# Mutating a nanobody against the bacterial ribonuclease P protein

Target, the protein component of bacterial ribonuclease P: MSQIVTLKKNYQFRRVFRYGQSYATKYIVLFVLENSLNINRVGFSVGKKVGNSVTRNRVKRLLREVYRLNNPNMMQGYDLILLARFRADELDYHKCQREFIRLTKKSKLLQKNVI

Starting nanobody: EVQLVESGGGLVQPGGSLTLSCAASGFTIGGYFMAWYRQAPGKKRELVAGIIGRHITEYMDSVKGRFTISRDNAKNSVYLQMNSLRAEDTAVYYCAAEDLTHLSYTYWGQGTLVTVSS

Here is the predicted structure of the unmutated complex.
């Protein structure tokens, strides 16, 4: 049921890349920039270094699904970018979930009181 | 006009070192994934090293620990320090700027040849 709100415009991505804090794992980089809203907005960046279009679409779907499922348990009010690193073709759902949770801890986006 | 100009290639013996430089003009490198690729004869162009944001680096396994990518935003330049060079590192090395917002656009330099030979 939950819909995600995405970054739509190039200038939104550029602001997050330029001014956001970044956190990395083996497969994923998370950029975080505070916004003036009470919601999170997310962008996905899966570059050609990750693979062909089939691979890139698969990785993007993994990132989107993991974000969608975890966003309700996250602090709100941030513009975020999930960027696939060049080894992201090795991701499956479980690795992606584990990596994402690690990133939310590193960035302090995990809500402490969520059960 | 967007340009990436590589320099620093040449002939070097195994175990030697080289520093490649990439000077960018026509854009500011800070918003791009800056990378070095290489292409040996008969092989596909492959990512060697890349730098994301200020500090996040990526290296192919065979160069990790030997190569170091760095950036100097004030000079709008990217560098590849190559140490402990091997014959397998022989290739044309290309600087690339990938637009993280538009995955269809990559700006490429002309390439600089690195030859590792006795």
């Amino acid at each position: 049921m939950s819909q995600i709100v995405t970054l739509k415009k190039n200038y939104q991505f550029r602001r997050v890349f330029r001014y956001g804090q970044s956190y990395a794992t083996k497969y994923i980089v998370l950029f975080v920039l505070e916004n003036s809203l009470n919601i999170n907005r997310v962008g996905f960046s899966v570059g050609k270094k990750v693979g062909n279009s089939v691979t890139r679409n698969r990785v993007k779907r993994l990132l989107r699904e993991v974000y969608r499922l975890n966003n309700p348990n996250m602090m709100q009010g941030y513009d975020l970018i999930l960027l696939a690193r060049f080894r992201a073709d090795e991701l499956d759902y479980h690795k992606c979930q584990r990596e994402f949770i690690r990133l939310t801890k590193k960035s302090k986006l995990l809500q402490k009181n969520v059960i | 006009e967007v340009q990436l100009v590589e320099s620093g290639g040449g002939l070097v013996q195994p175990g030697g070192s080289l520093t490649l430089s990439c000077a960018a003009s026509g854009f500011t490198i800070g918003g791009y994934f800056m990378a070095w690729y290489r292409q040996a004869p008969g092989k596909k162009r492959e990512l060697v090293a890349g730098i994301i944001g200020r500090h996040i680096t990526e290296y192919m396994d065979s160069v990790k620990g030997r190569f170091t990518i760095s950036r100097d935003n004030a000079k709008n330049s990217v560098y590849l320090q190559m140490n402990s060079l091997r014959a397998e590192d022989t290739a044309v090395y290309y600087c690339a700027a990938e637009d993280l917002t538009h995955l269809s656009y990559t700006y490429w330099g002309q390439g600089t040849l690195v030859t590792v030979s006795s």

The target site combines basic residues (R14, K49, R85, R87) with exposed hydrophobic ones (F13, F17, V29, F31, L83, F86). The starting nanobody's CDR2 covers the area around target V29, L83 and R85, while CDR3 lies along the helix carrying N10 to F17 and the stretch from S45 to G47. Both chains are numbered sequentially, without an antibody numbering scheme, and all mutations are in the binder.

The structures and binding effects described here are model predictions, not experimental results. Each candidate is compared with the baseline, the best design up to that point.

## F33Y/I56T/E58N/S104D

This candidate is predicted to bind far worse, and the model cannot place it reliably. In the baseline, binder F33 rests against target K49, I56 covers target S22, A24 and V29, and E58 forms salt bridges with target K49 and R85. Binder S104 only grazes target K48. Losing both charge and hydrophobic surface is a plausible cause, but no mutation is isolated.

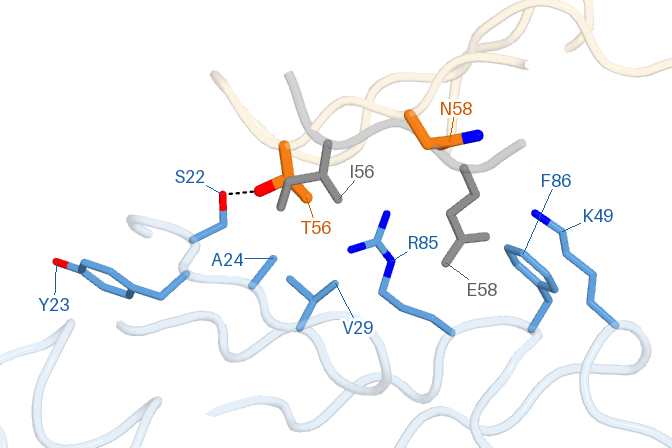
I56T and E58N beside target S22, Y23, A24, V29, K49, R85 and F86, with old side chains gray, new ones orange and target residues blue. In every panel, a dashed line is a polar contact in that particular model; the text goes by what most predictions agree on, which may be fewer bonds.

## F33E/E58I/Y59E/T101H

The combination ranks far lower, with no dependable binding mode. It removes the salt bridges of binder E58 and the F33 ring beside target K49, and puts a bulkier histidine where T101 meets target N10, F13 and R14. Binder Y59 has little contact to lose.

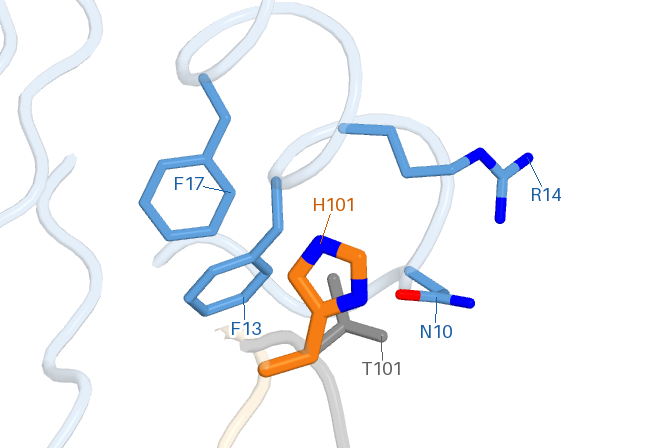
T101H with target N10, F13, R14 and F17.

## E58Q/T101N

By the model, this pair is far less likely to bind. Binder Q58 still touches target K49 and F86 but, being neutral, forms no salt bridges. Binder N101 hydrogen-bonds to target N10 and keeps F13, while leaving R14. The bridge from binder D61 to target R87 also disappears, so weaker charge pairing may contribute.

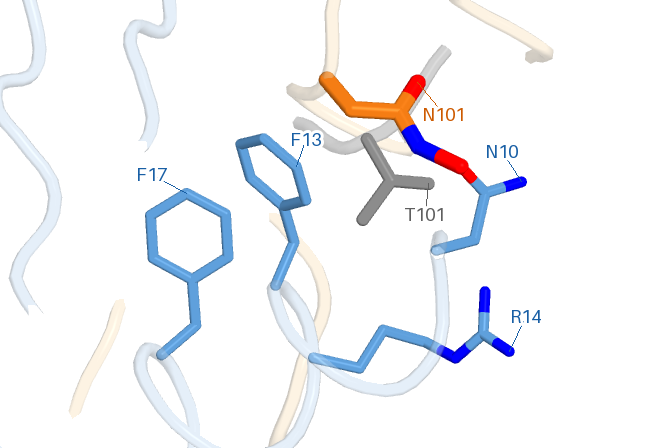
T101N with target N10, F13, R14 and F17.

## S104A

Predicted binding is essentially unchanged. A marginal contact with target K48 goes, and binder H102 picks up target K9. The serine hydroxyl appears dispensable, and the baseline stays.

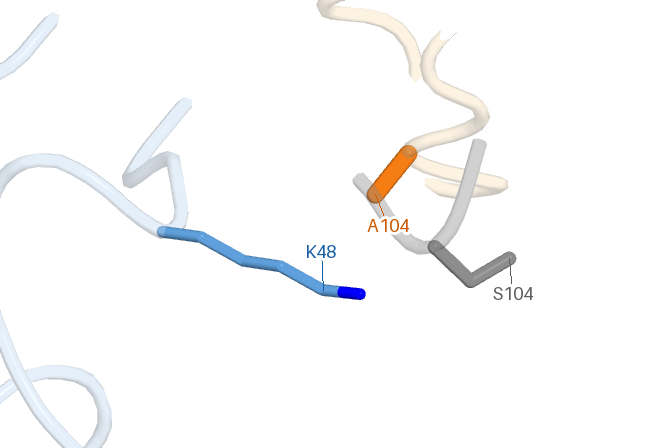
S104A beside target K48.

## G30V/T106E

This candidate ranks level with the baseline and is not kept. From previously unengaged positions, binder V30 meets target R18 and makes a backbone hydrogen bond to R14, while binder E106 pairs with target K48. Binder H102 loses its hydrogen bond to target N10. Added contacts need not improve a prediction.

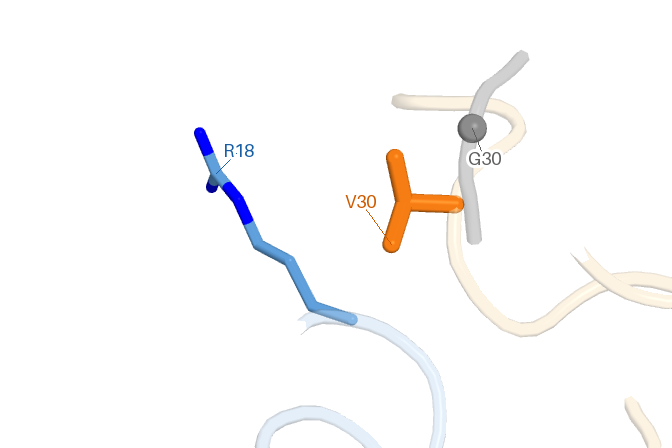
G30V beside target R18.

## I52E/R54G

Predicted binding is far worse, and the complex is too uncertain to interpret. Binder I52 normally lies against target F31 and L83, whereas R54 only brushes target Q21. Burying a carboxylate on that hydrophobic patch is probably costly, though glycine may also loosen CDR2.

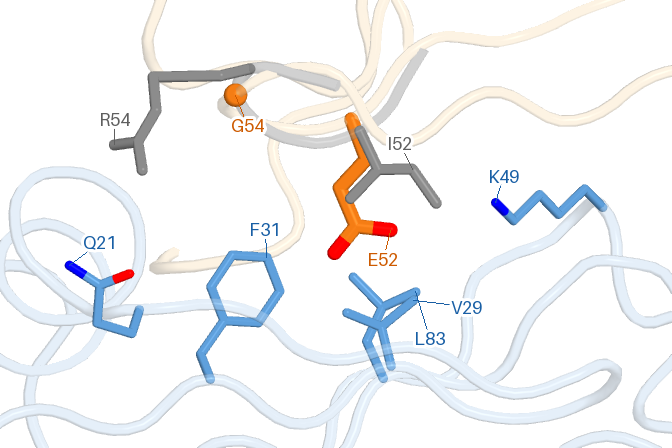
I52E and R54G, overlaid on the earlier design's pose, with target Q21, V29, F31, K49 and L83.

## T57E

The model finds T57E about as likely to bind, so T57 stays. Either residue hydrogen-bonds to target R85 through its backbone, which may explain why this side-chain swap matters little.

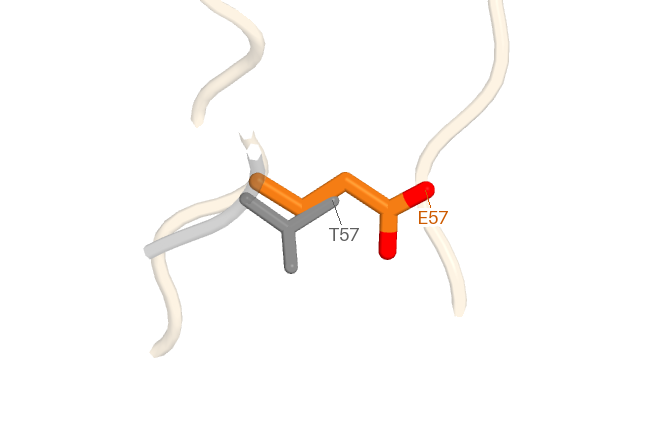
T57E, with no target residue near enough to draw.

## I56L

I56L is predicted to bind worse. Isoleucine spans target S22, A24 and V29, but leucine retains only V29, and a new contact between binder L47 and target K49 does not compensate. Since these side chains are isomers, shape seems to matter here beyond hydrophobicity.

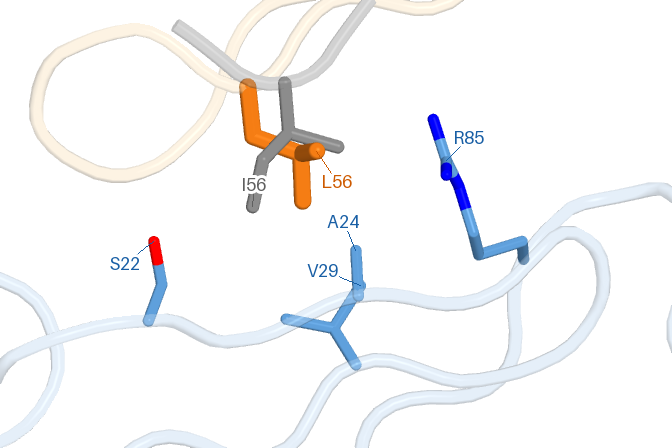
I56L with target S22, A24, V29 and R85.

## E58R/H102A

This pair ranks lower. Binder R58 stays against target F86 but brings positive charge where glutamate pairs with target K49 and R85, a likely penalty. Binder A102 gives up the hydrogen bond to target N10, and binder D61 loses target R87, so the cost may be shared.

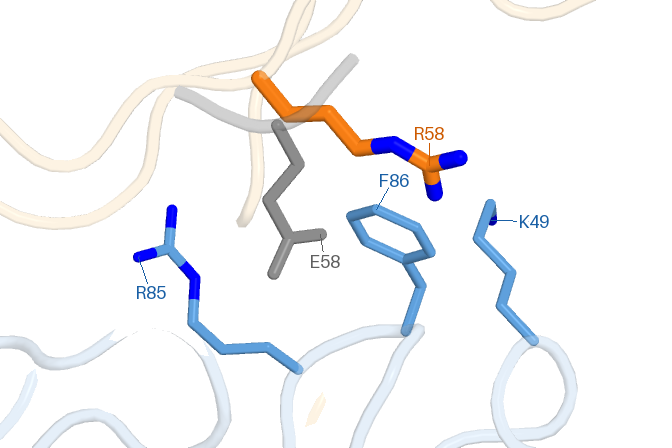
E58R with target K49, R85 and F86.

## G31F

G31F is predicted to bind better and becomes the baseline. Where glycine makes no lasting contact, the ring lies against target R14 and R18. Arginine's long chain and flat guanidinium group suit aromatic partners, which may outweigh the lost salt bridge from binder D99 to target R14. Binder E98 also gains contact with target K48.

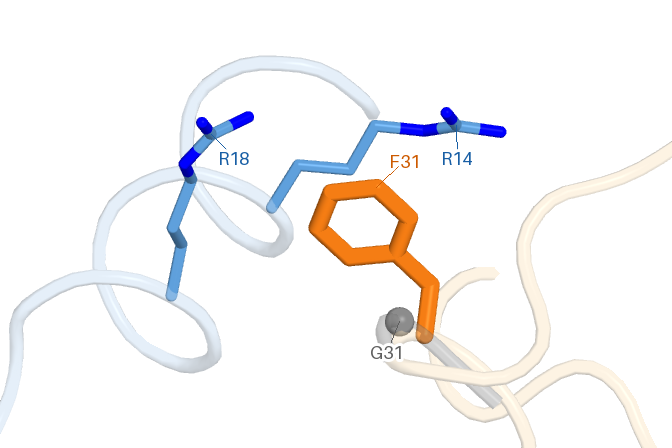
G31F with target R14 and R18.

## T28D

The ranking hardly moves, and T28D is not adopted here. Neither side chain engages the target consistently, while binder H102 loses its packing against target N10.

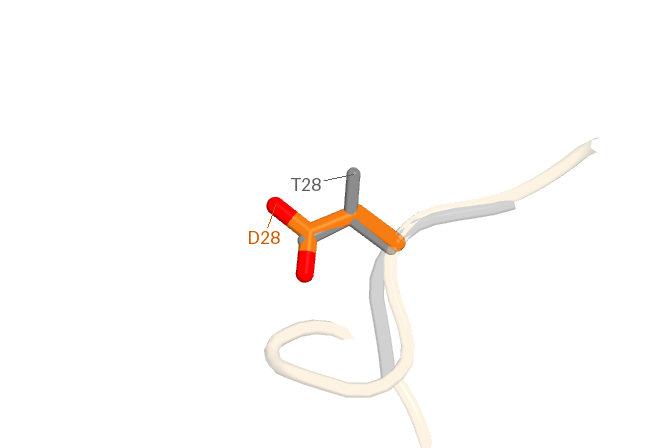
T28D, with no target residue within drawing range.

## F33Y/T101I

By the model, this candidate is more likely to bind, and both mutations join G31F in the baseline. Binder I101 trades threonine's hydrogen bond to target N10 for broader coverage, adding R14 and F17 to N10 and F13. Binder Y33 keeps the contact with target K49, although E58 loses its bridge to that lysine. A better hydrophobic fit along the helix is plausible, but neither mutation is tested alone.

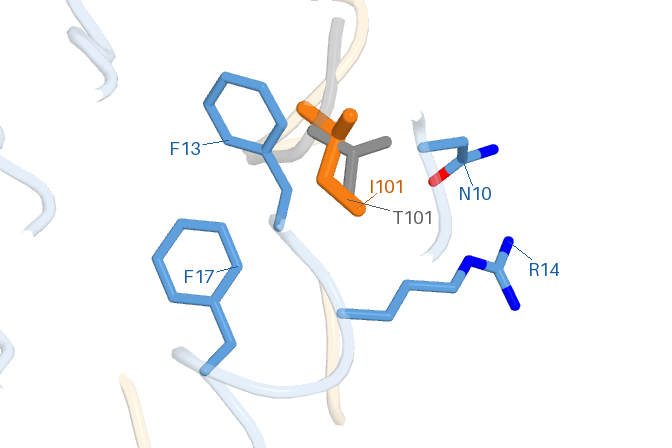
T101I with target N10, F13, R14 and F17.

## T28D/E58D

The pair is predicted to bind about equally well, leaving the baseline unchanged. Binder D28 remains unengaged. The shorter D58 preserves the salt bridge to target R85 and the contact with F86, suggesting that charge matters more than reach.

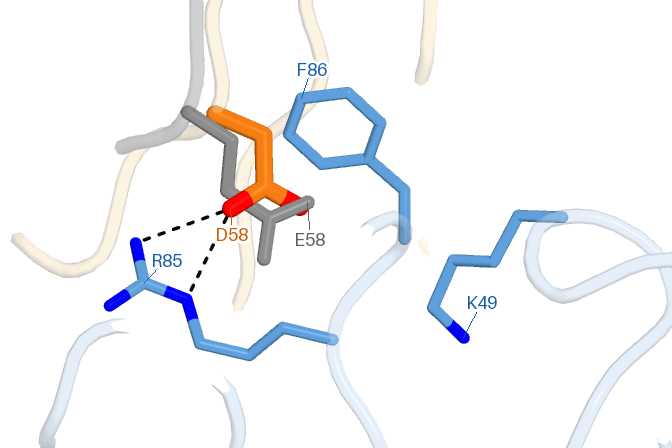
E58D with target K49, R85 and F86.

## I56W/I101L

This candidate ranks far lower and has no trustworthy docked structure. Tryptophan may be too large for the place binder I56 occupies against target A24 and V29, while leucine changes the branching presented to the target helix. Their effects cannot be separated.

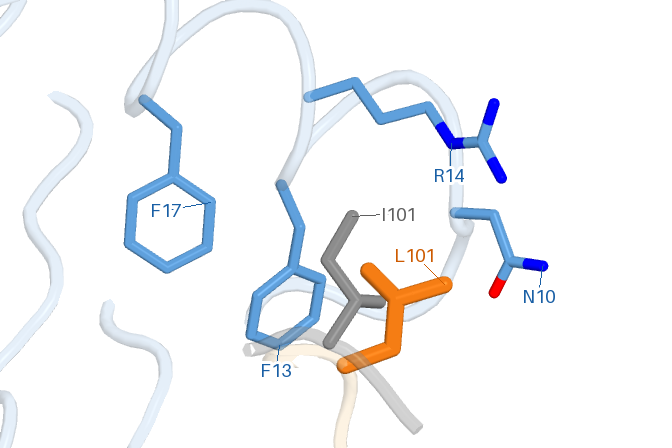
I101L with target N10, F13, R14 and F17.

## F31R/Y33M/I56P/E98Q

Binding is far less likely by the model, which settles on no clear arrangement. F31R puts positive charge near target R14 and R18, Y33M removes the ring beside target K49, and I56P constrains the backbone by target A24 and V29. E98Q neutralizes a residue that touches target G47 and K48 and hydrogen-bonds to the K48 backbone. Any of these could contribute.

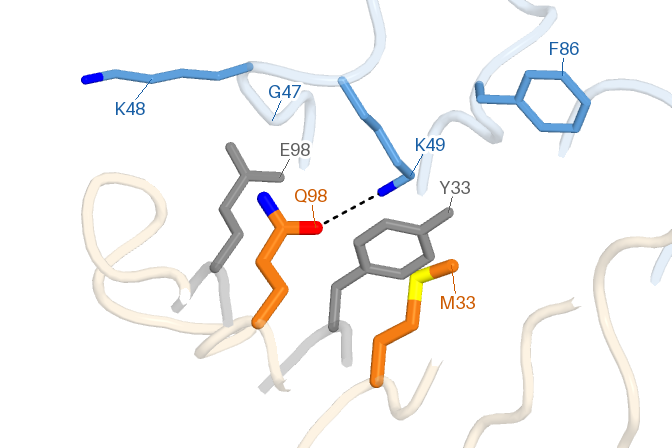
E98Q and Y33M with target G47, K48, K49 and F86.

## T28D/I52V/E58D/L103T

This combination ranks higher and is carried forward whole. Binder D28 now forms a salt bridge with target R18. Binder T103 keeps leucine's contacts with target S45 and V46, adds G47, and hydrogen-bonds to the V46 backbone, which leucine's side chain cannot do. Binder D58 holds target R85 and F86, while the smaller V52 largely withdraws from target F31 and L83.

Elsewhere, binder E98 gains a bridge to target K49 and loses packing against K48, and binder I101 leaves target R14 and F17. Because T28D/E58D alone makes little difference, the gain probably requires I52V, L103T or both.

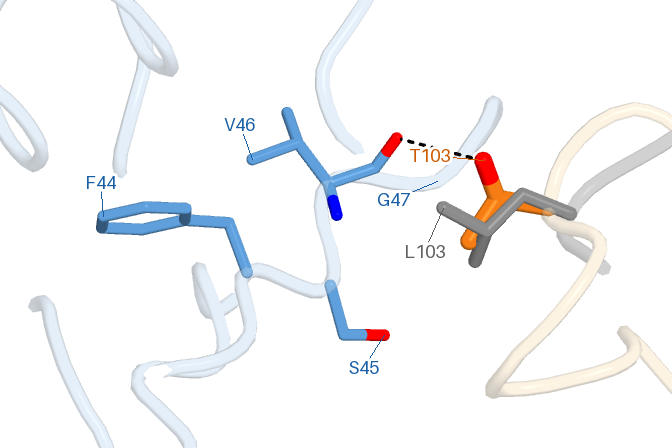
L103T with target F44, S45, V46 and G47.

## G31F/F33Y/T101I/T28D/I52V/E58D/L103T together

The best design overall carries these mutations. It is predicted to bind far better than the starting nanobody, and the model is confident in its interface.

Final nanobody: EVQLVESGGGLVQPGGSLTLSCAASGFDIGFYYMAWYRQAPGKKRELVAGIVGRHITDYMDSVKGRFTISRDNAKNSVYLQMNSLRAEDTAVYYCAAEDLIHTSYTYWGQGTLVTVSS

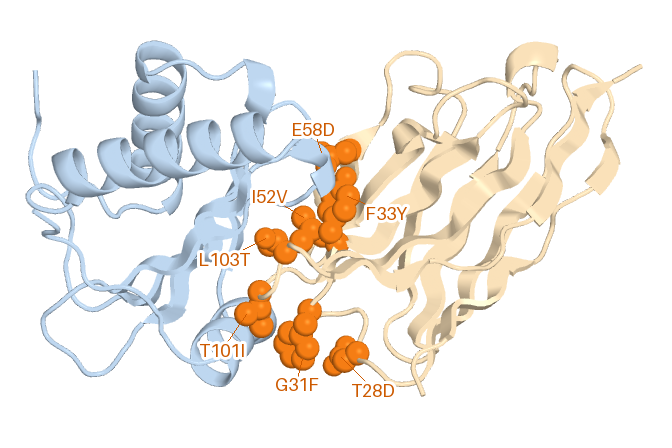
The whole final complex, with the target pale blue, the binder pale orange and side chains that differ from the start as orange spheres.

## What this target wants from a binder

The predictions favor acidic side chains facing the target's basic residues: binder D28, D58, D61 and E98 pair with target R18, R85, R87 and K49, respectively. Either aspartate or glutamate serves at position 58. An added acid is not automatically useful, as T57E shows.

They also favor closely fitting nonpolar groups. The clearest cases are phenylalanine at binder position 31, against target R14, F17 and R18, and isoleucine at 56, against target A24 and V29. Binder Y33 on target K49, I101 on target F13 and the small, polar T103 by target V46 are supported only in combinations. Unchanged binder L47 and L100 cover target F86 and F17, and the backbones of binder T57 and L100 hydrogen-bond to target R85 and S45.

The predictions argue against reshaping binder I56, even to leucine. They also disfavor a non-acidic residue at binder position 58, an acid at 52, arginine at 31, and histidine, asparagine or leucine at 101, although each of these appears only alongside other mutations.